A binder at this site on an actinomycete acyl-CoA thioesterase faced a mixed surface, where nonpolar side chains lay among amides, charges and exposed backbone. Covering nonpolar groups is generally favorable, but a polar group stripped of its water needs a new partner.

The target sequence was: MNNAVALEYLEAGRWDWMGRQGIVHGDRVVAVVASIQLDYLAEIPRGEVEVRTRLESPTEAEIADDDLTFRARFRQRLHLPQVPGPAVDALVTVAFLDTELRCLVSMQDFLAAAAPADGAAYYRVECR

The starting binder, a nanobody numbered sequentially along its chain, was: QVQLVESGGGLAQAGGSLRLSCAASGRTSSIFAMAWFRQPPGKEREFVAAGIFVLGKTYYADSVKGRFTISRDNAKNTVYLQMNSLKPEDTAVYYCAASYVDAIDQPSEYTYWGQGTQVTVSS

All structures and binding effects here were model predictions, and experiments might show otherwise. Each step was compared with the parent sequence, meaning the best design up to that point.

The first step, Tyr100His in CDR3, was predicted to weaken binding. The tyrosine had rested against the target's Pro58, Ile63 and Leu68, and a smaller, more polar ring probably suited that nonpolar patch less well. The variant could not be placed reliably and was dropped.

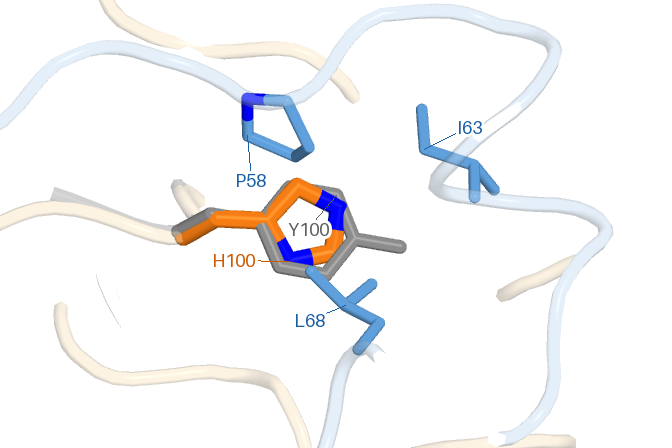
Tyr100His is overlaid on the parent's pose near Pro58, Ile63 and Leu68, with the old side chain gray, the new one orange and target residues blue. Throughout, dashed lines are the polar contacts of just the one model drawn; the text goes by what most predictions agree on, which may be fewer bonds.

Val54Arg in CDR2 left the score essentially unchanged. Valine had packed against the target's helical Leu111 and Ala112, whereas arginine only grazed Gln108, Ala112 and their neighbors. A new salt bridge elsewhere, from the binder's Asp102 to the target's own Arg54, brought no net benefit, and valine stayed.

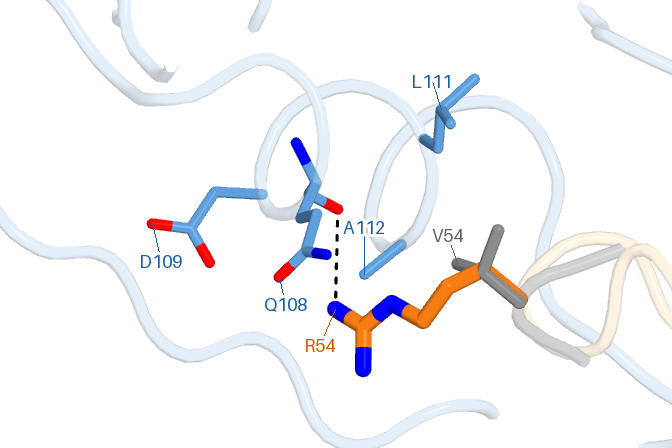
Val54Arg is shown with target residues Gln108, Asp109, Leu111 and Ala112.

Val101Thr in CDR3 was superior by the score and entered the parent sequence. Threonine, similar in shape to valine, kept the packing against the target's Leu55 and Ser57, and its hydroxyl may have suited this partly polar spot. The binder's Phe32 and Asp102 also gained packing against the target's Trp17, so the benefit may have been indirect.

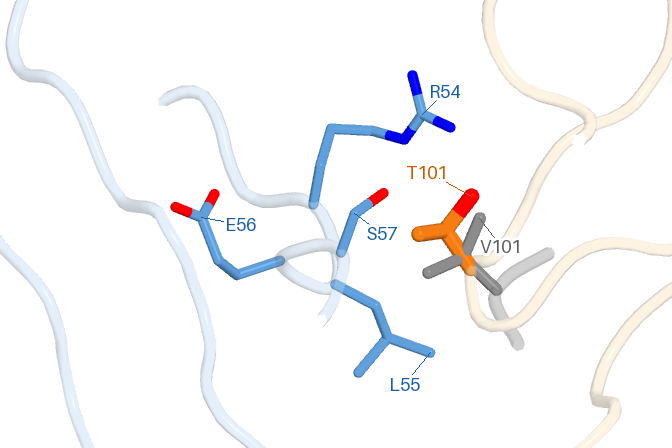
Val101Thr is shown with target residues Arg54, Leu55, Glu56 and Ser57.

Combining Lys57Arg in CDR2 with Thr101Tyr gave a large predicted loss, and both were discarded. Lysine had lain against the target's Gln21, and threonine against its Leu55 and Ser57. No dependable pose emerged. An aromatic ring may have been too bulky at position 101, but the two mutations were not separated.

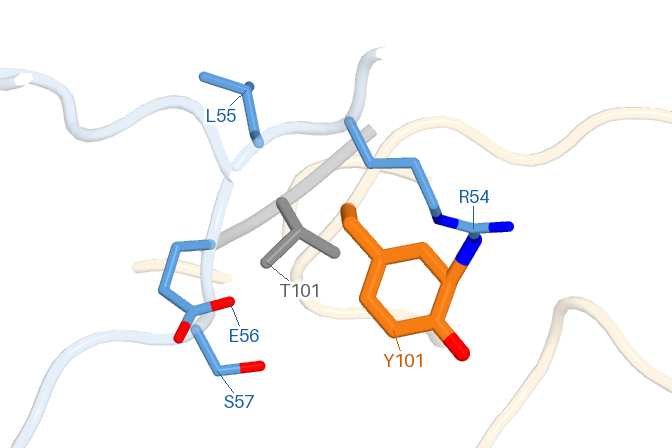
Thr101Tyr is shown with target residues Arg54 through Ser57.

Glu109Pro in CDR3 was predicted to improve binding and was kept. It traded a salt bridge to the target's Arg54 for a light touch on Ser57, and the binder's Asp102 lost its bridge to that arginine too. Exposed ion pairs often contribute little, and proline may have steadied the loop, though the contacts alone did not explain the gain.

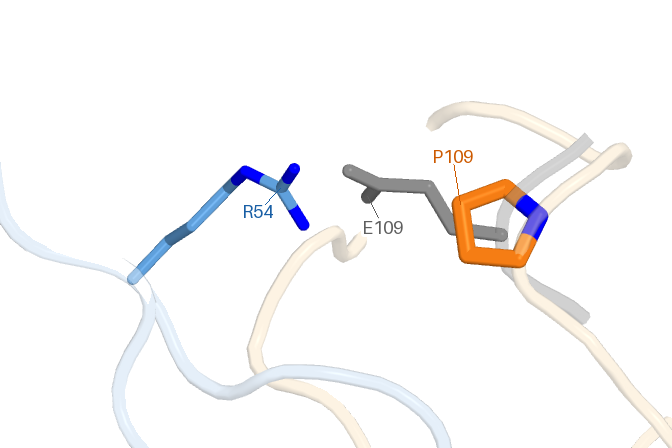
Glu109Pro is shown with the target's Arg54.

Tyr59Ile in CDR2 together with Tyr100Asp was far inferior by the score and was rejected. Tyr59 had made no lasting contact, while Tyr100 had covered the target's Pro58, Ile63 and Leu68. The variant had no reliable pose. A carboxylate on that nonpolar patch was the likelier cause, in keeping with the histidine result.

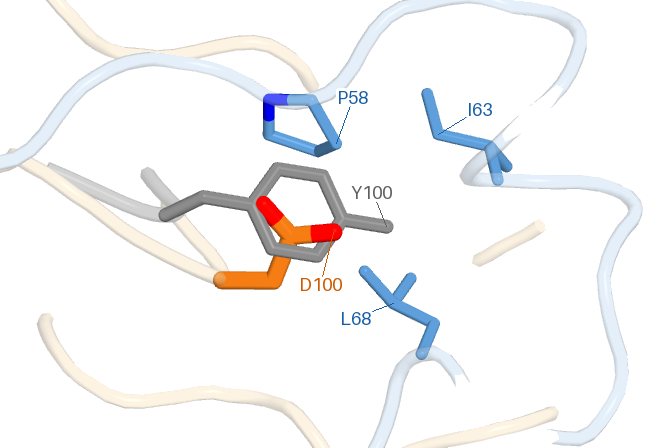
Tyr100Asp is overlaid on the parent's pose near target residues Pro58, Ile63 and Leu68.

Ser30His in CDR1 with Leu55Ile in CDR2 was predicted to impair binding severely, so the parent stood. Serine had packed on the target's Leu68, whereas histidine reached Pro58 and Thr69 and hydrogen bonded to the backbone of Glu62 and Asp67. Isoleucine kept leucine's contact with Leu111 and added Gln21. The binder's Tyr100 lost Leu68, however, hinting that the new contacts disturbed a better arrangement.

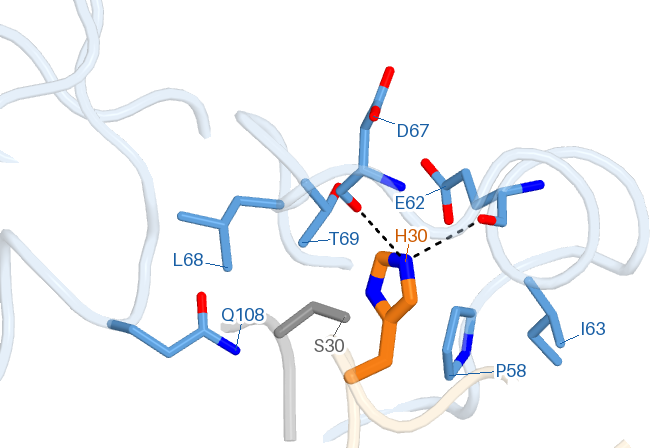
Ser30His is shown with target residues including Pro58, Glu62, Asp67, Leu68 and Thr69.

Ile31Thr in CDR1 and Ile52Val in CDR2 produced a predicted gain, and both were carried forward. Position 31 kept its backbone hydrogen bond to the target's Gln108, while position 52 lost a faint contact with Gln21. The contacts offered no clear explanation, and neither mutation could be credited alone.

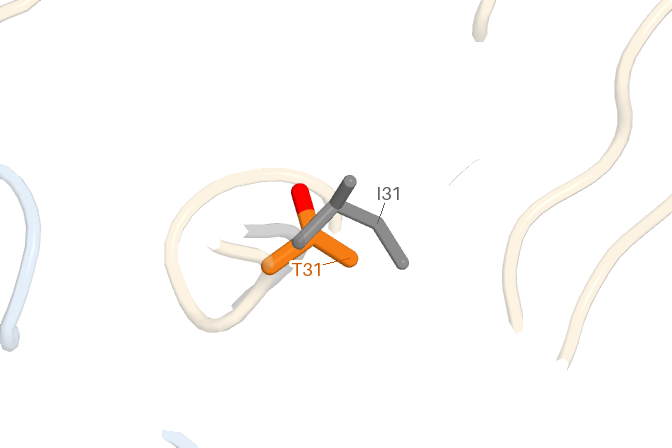
Ile31Thr is shown with no target residue near enough to be drawn.

Leu55His with Tyr112Thr in CDR3 was predicted to weaken binding sharply and was set aside. Leucine had packed against the target's Leu111, while tyrosine had only brushed Ile63. With no trustworthy pose to inspect, the loss of a nonpolar partner for Leu111 was a plausible but unproven cause.

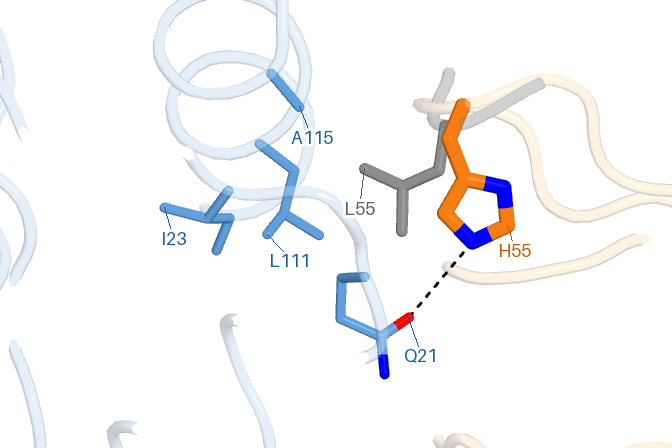
Leu55His is shown with target residues Gln21, Ile23, Leu111 and Ala115.

Val54Arg, applied to the updated parent sequence, made no appreciable difference to the score. This time arginine preserved valine's packing against the target's Leu111 and Ala112 and added a hydrogen bond to Gln108. That bond may merely have replaced one to water, and the mutation was not adopted.

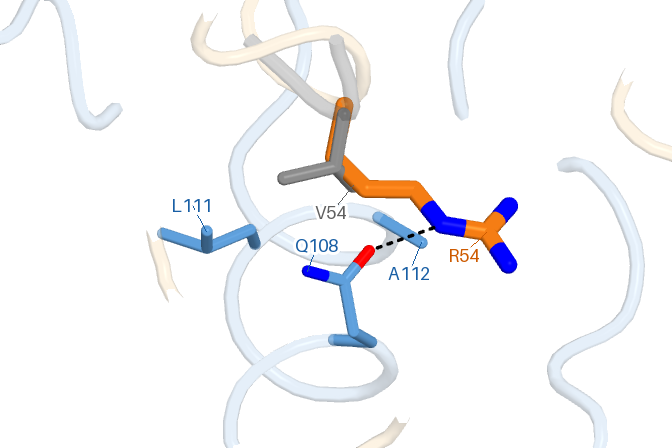
Val54Arg is shown with target residues Gln108, Leu111 and Ala112.

Val54Ile with Gly56Asn, both in CDR2, was inferior by the score and was dropped. Isoleucine extended valine's packing to the target's Gln108, and position 56 made no steady contact before or after. Since position 54 had tolerated a larger residue, the loop may have missed glycine's backbone freedom, although that was not tested alone.

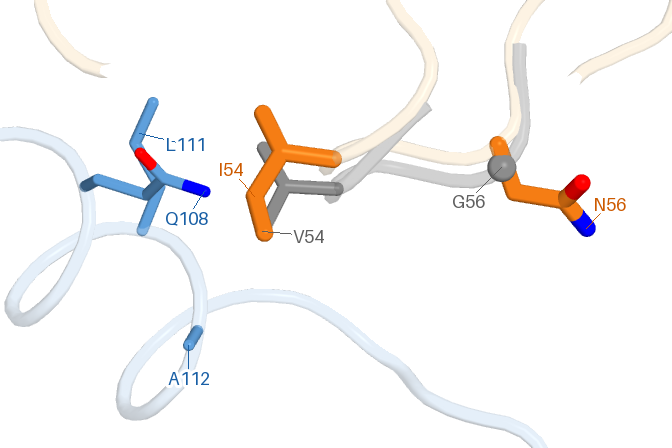
Val54Ile and Gly56Asn are shown with target residues Gln108, Leu111 and Ala112.

Leu55Ile paired with Tyr112Leu brought a large predicted loss, leaving the parent unchanged. Isoleucine touched the target's Gln21 and Ala115 as well as Leu111, while position 112 lost its slight contact with Ile63. Both variants containing Ile55 had fared badly, suggesting that branching close to the backbone fitted poorly, though each carried another mutation.

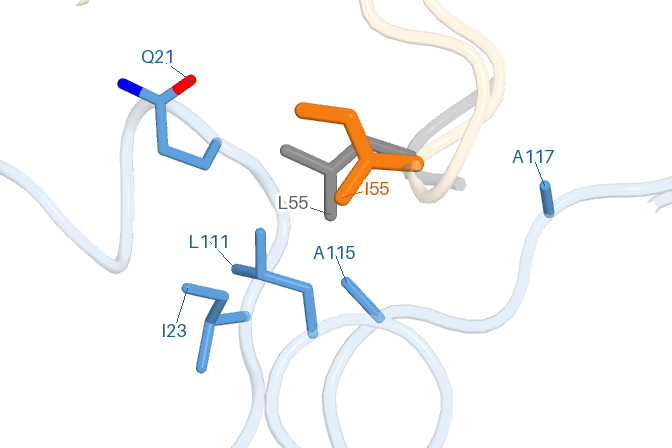
Leu55Ile is shown with target residues Gln21, Ile23, Leu111, Ala115 and Ala117.

Ser30Gly with Val54Arg was predicted to strengthen binding and became the parent sequence. Serine had packed on the target's Thr69, whereas glycine only skimmed Leu68, Thr69 and Met107. Arginine packed along Gln108 as well as Leu111 and Ala112. In CDR1, Arg27 gained a salt bridge to the target's Glu126, and the backbones of Thr28 and Ser29 gained hydrogen bonds to Gln108 and Ser106, respectively. Because Val54Arg alone had been neutral on the same parent, glycine probably mattered, alone or with arginine, by letting CDR1 settle differently.

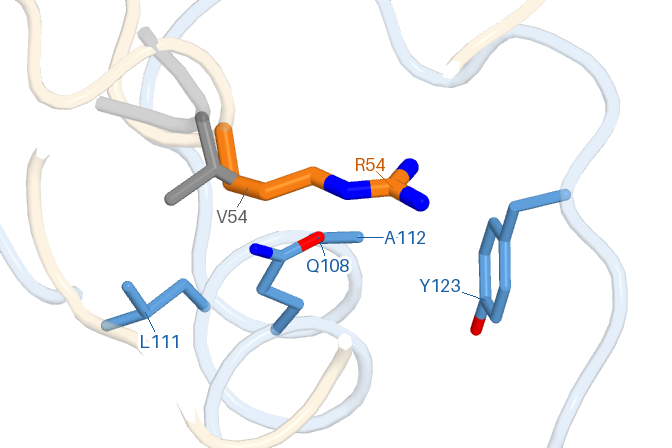
Val54Arg is shown with target residues Gln108, Leu111, Ala112 and Tyr123.

Leu55Ala was far inferior by the score and was not kept. Leucine had spanned the target's Gln21, Ile23 and Leu111, but alanine touched only Ala115. A new salt bridge from the binder's Arg54 to the target's Asp109 did not compensate, and Arg27 and Ser29 in CDR1 lost polar contacts. This single mutation gave the clearest evidence that leucine helped position the binder.

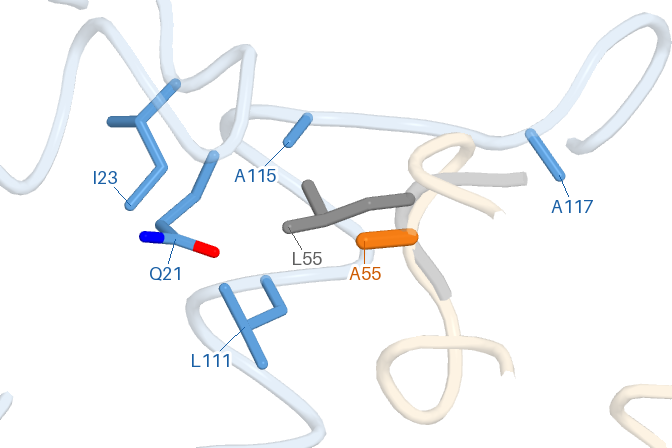
Leu55Ala is shown with target residues Gln21, Ile23, Leu111, Ala115 and Ala117.

Thr28Pro in CDR1 with Asp102Ile in CDR3 was predicted to impair binding greatly and was rejected. Thr28 had hydrogen bonded through its backbone to the target's Gln108, and Asp102 had bonded to Trp17 and the backbone of the target's Leu55. Proline lacks a backbone NH and isoleucine's side chain cannot hydrogen bond, so either might explain why no convincing pose was found.

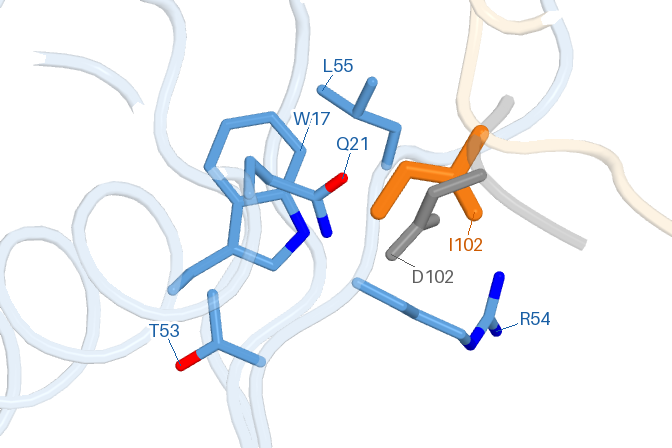
Asp102Ile is overlaid on the parent's pose near target residues Trp17, Gln21, Thr53, Arg54 and Leu55.

Gly30Asn caused a large predicted loss, and glycine remained. Where glycine had made only glancing contact, asparagine hydrogen bonded to the backbone of the target's Leu68, Arg71 and Met107. Meanwhile the binder's Arg27, Ser29 and framework Arg72 lost their links to Glu126, Ser106 and Gln108, respectively. The added side chain apparently gained local bonds at its neighbors' expense.

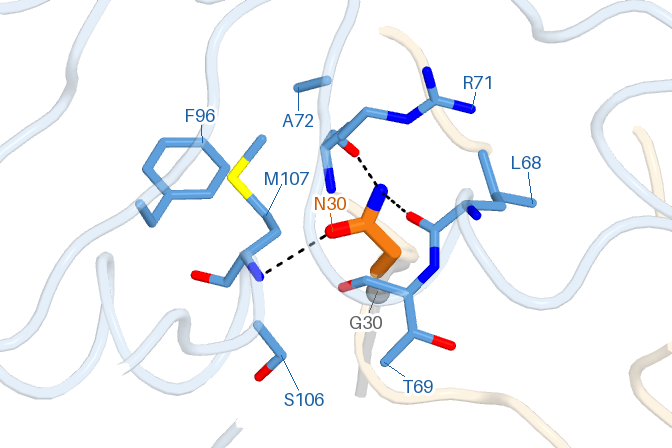
Gly30Asn is shown with target residues including Leu68, Thr69, Arg71, Ser106 and Met107.

The best design carried Ser30Gly, Ile31Thr, Ile52Val, Val54Arg, Val101Thr and Glu109Pro. It was far superior to the start by the score, with a confidently predicted interface, and its sequence was: QVQLVESGGGLAQAGGSLRLSCAASGRTSGTFAMAWFRQPPGKEREFVAAGVFRLGKTYYADSVKGRFTISRDNAKNTVYLQMNSLKPEDTAVYYCAASYTDAIDQPSPYTYWGQGTQVTVSS

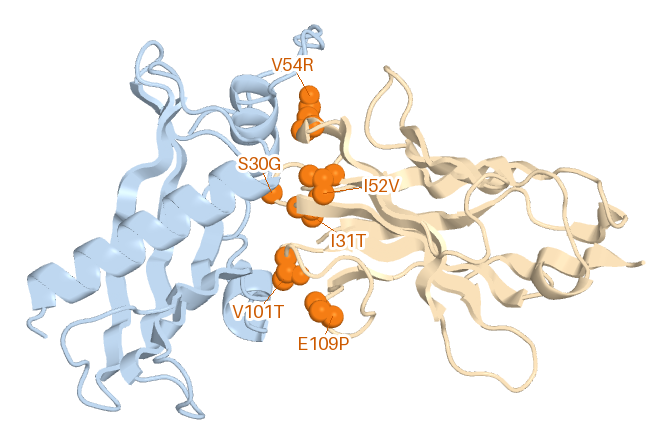
The final complex is shown with the target pale blue, the binder pale orange and the side chains that differ from the start as orange spheres.

For this target, the predictions favored nonpolar anchors surrounded by well-placed polar groups. The binder's Leu55 covered the target's Gln21, Ile23 and Leu111, and its Tyr100 covered Pro58 and Leu68. Phe32, never varied, lay against the target's Trp17, Leu55, Met107 and Leu111. Glycine at position 30 appeared to let CDR1 reach the target's Ser106, Gln108 and Glu126. In CDR3, the favored residues were a compact threonine at 101, the original hydrogen-bonding aspartate at 102 and proline at 109, while position 54 in CDR2 accepted valine or arginine.

The predictions argued against shortening Leu55, putting smaller polar residues in place of Tyr100, or placing a side chain larger than serine at position 30. Paired mutations also cast doubt on isoleucine or histidine at 55, bulk at 101, and replacing Gly56 or Asp102. Added contacts were a poor guide when they disturbed the rest of the interface.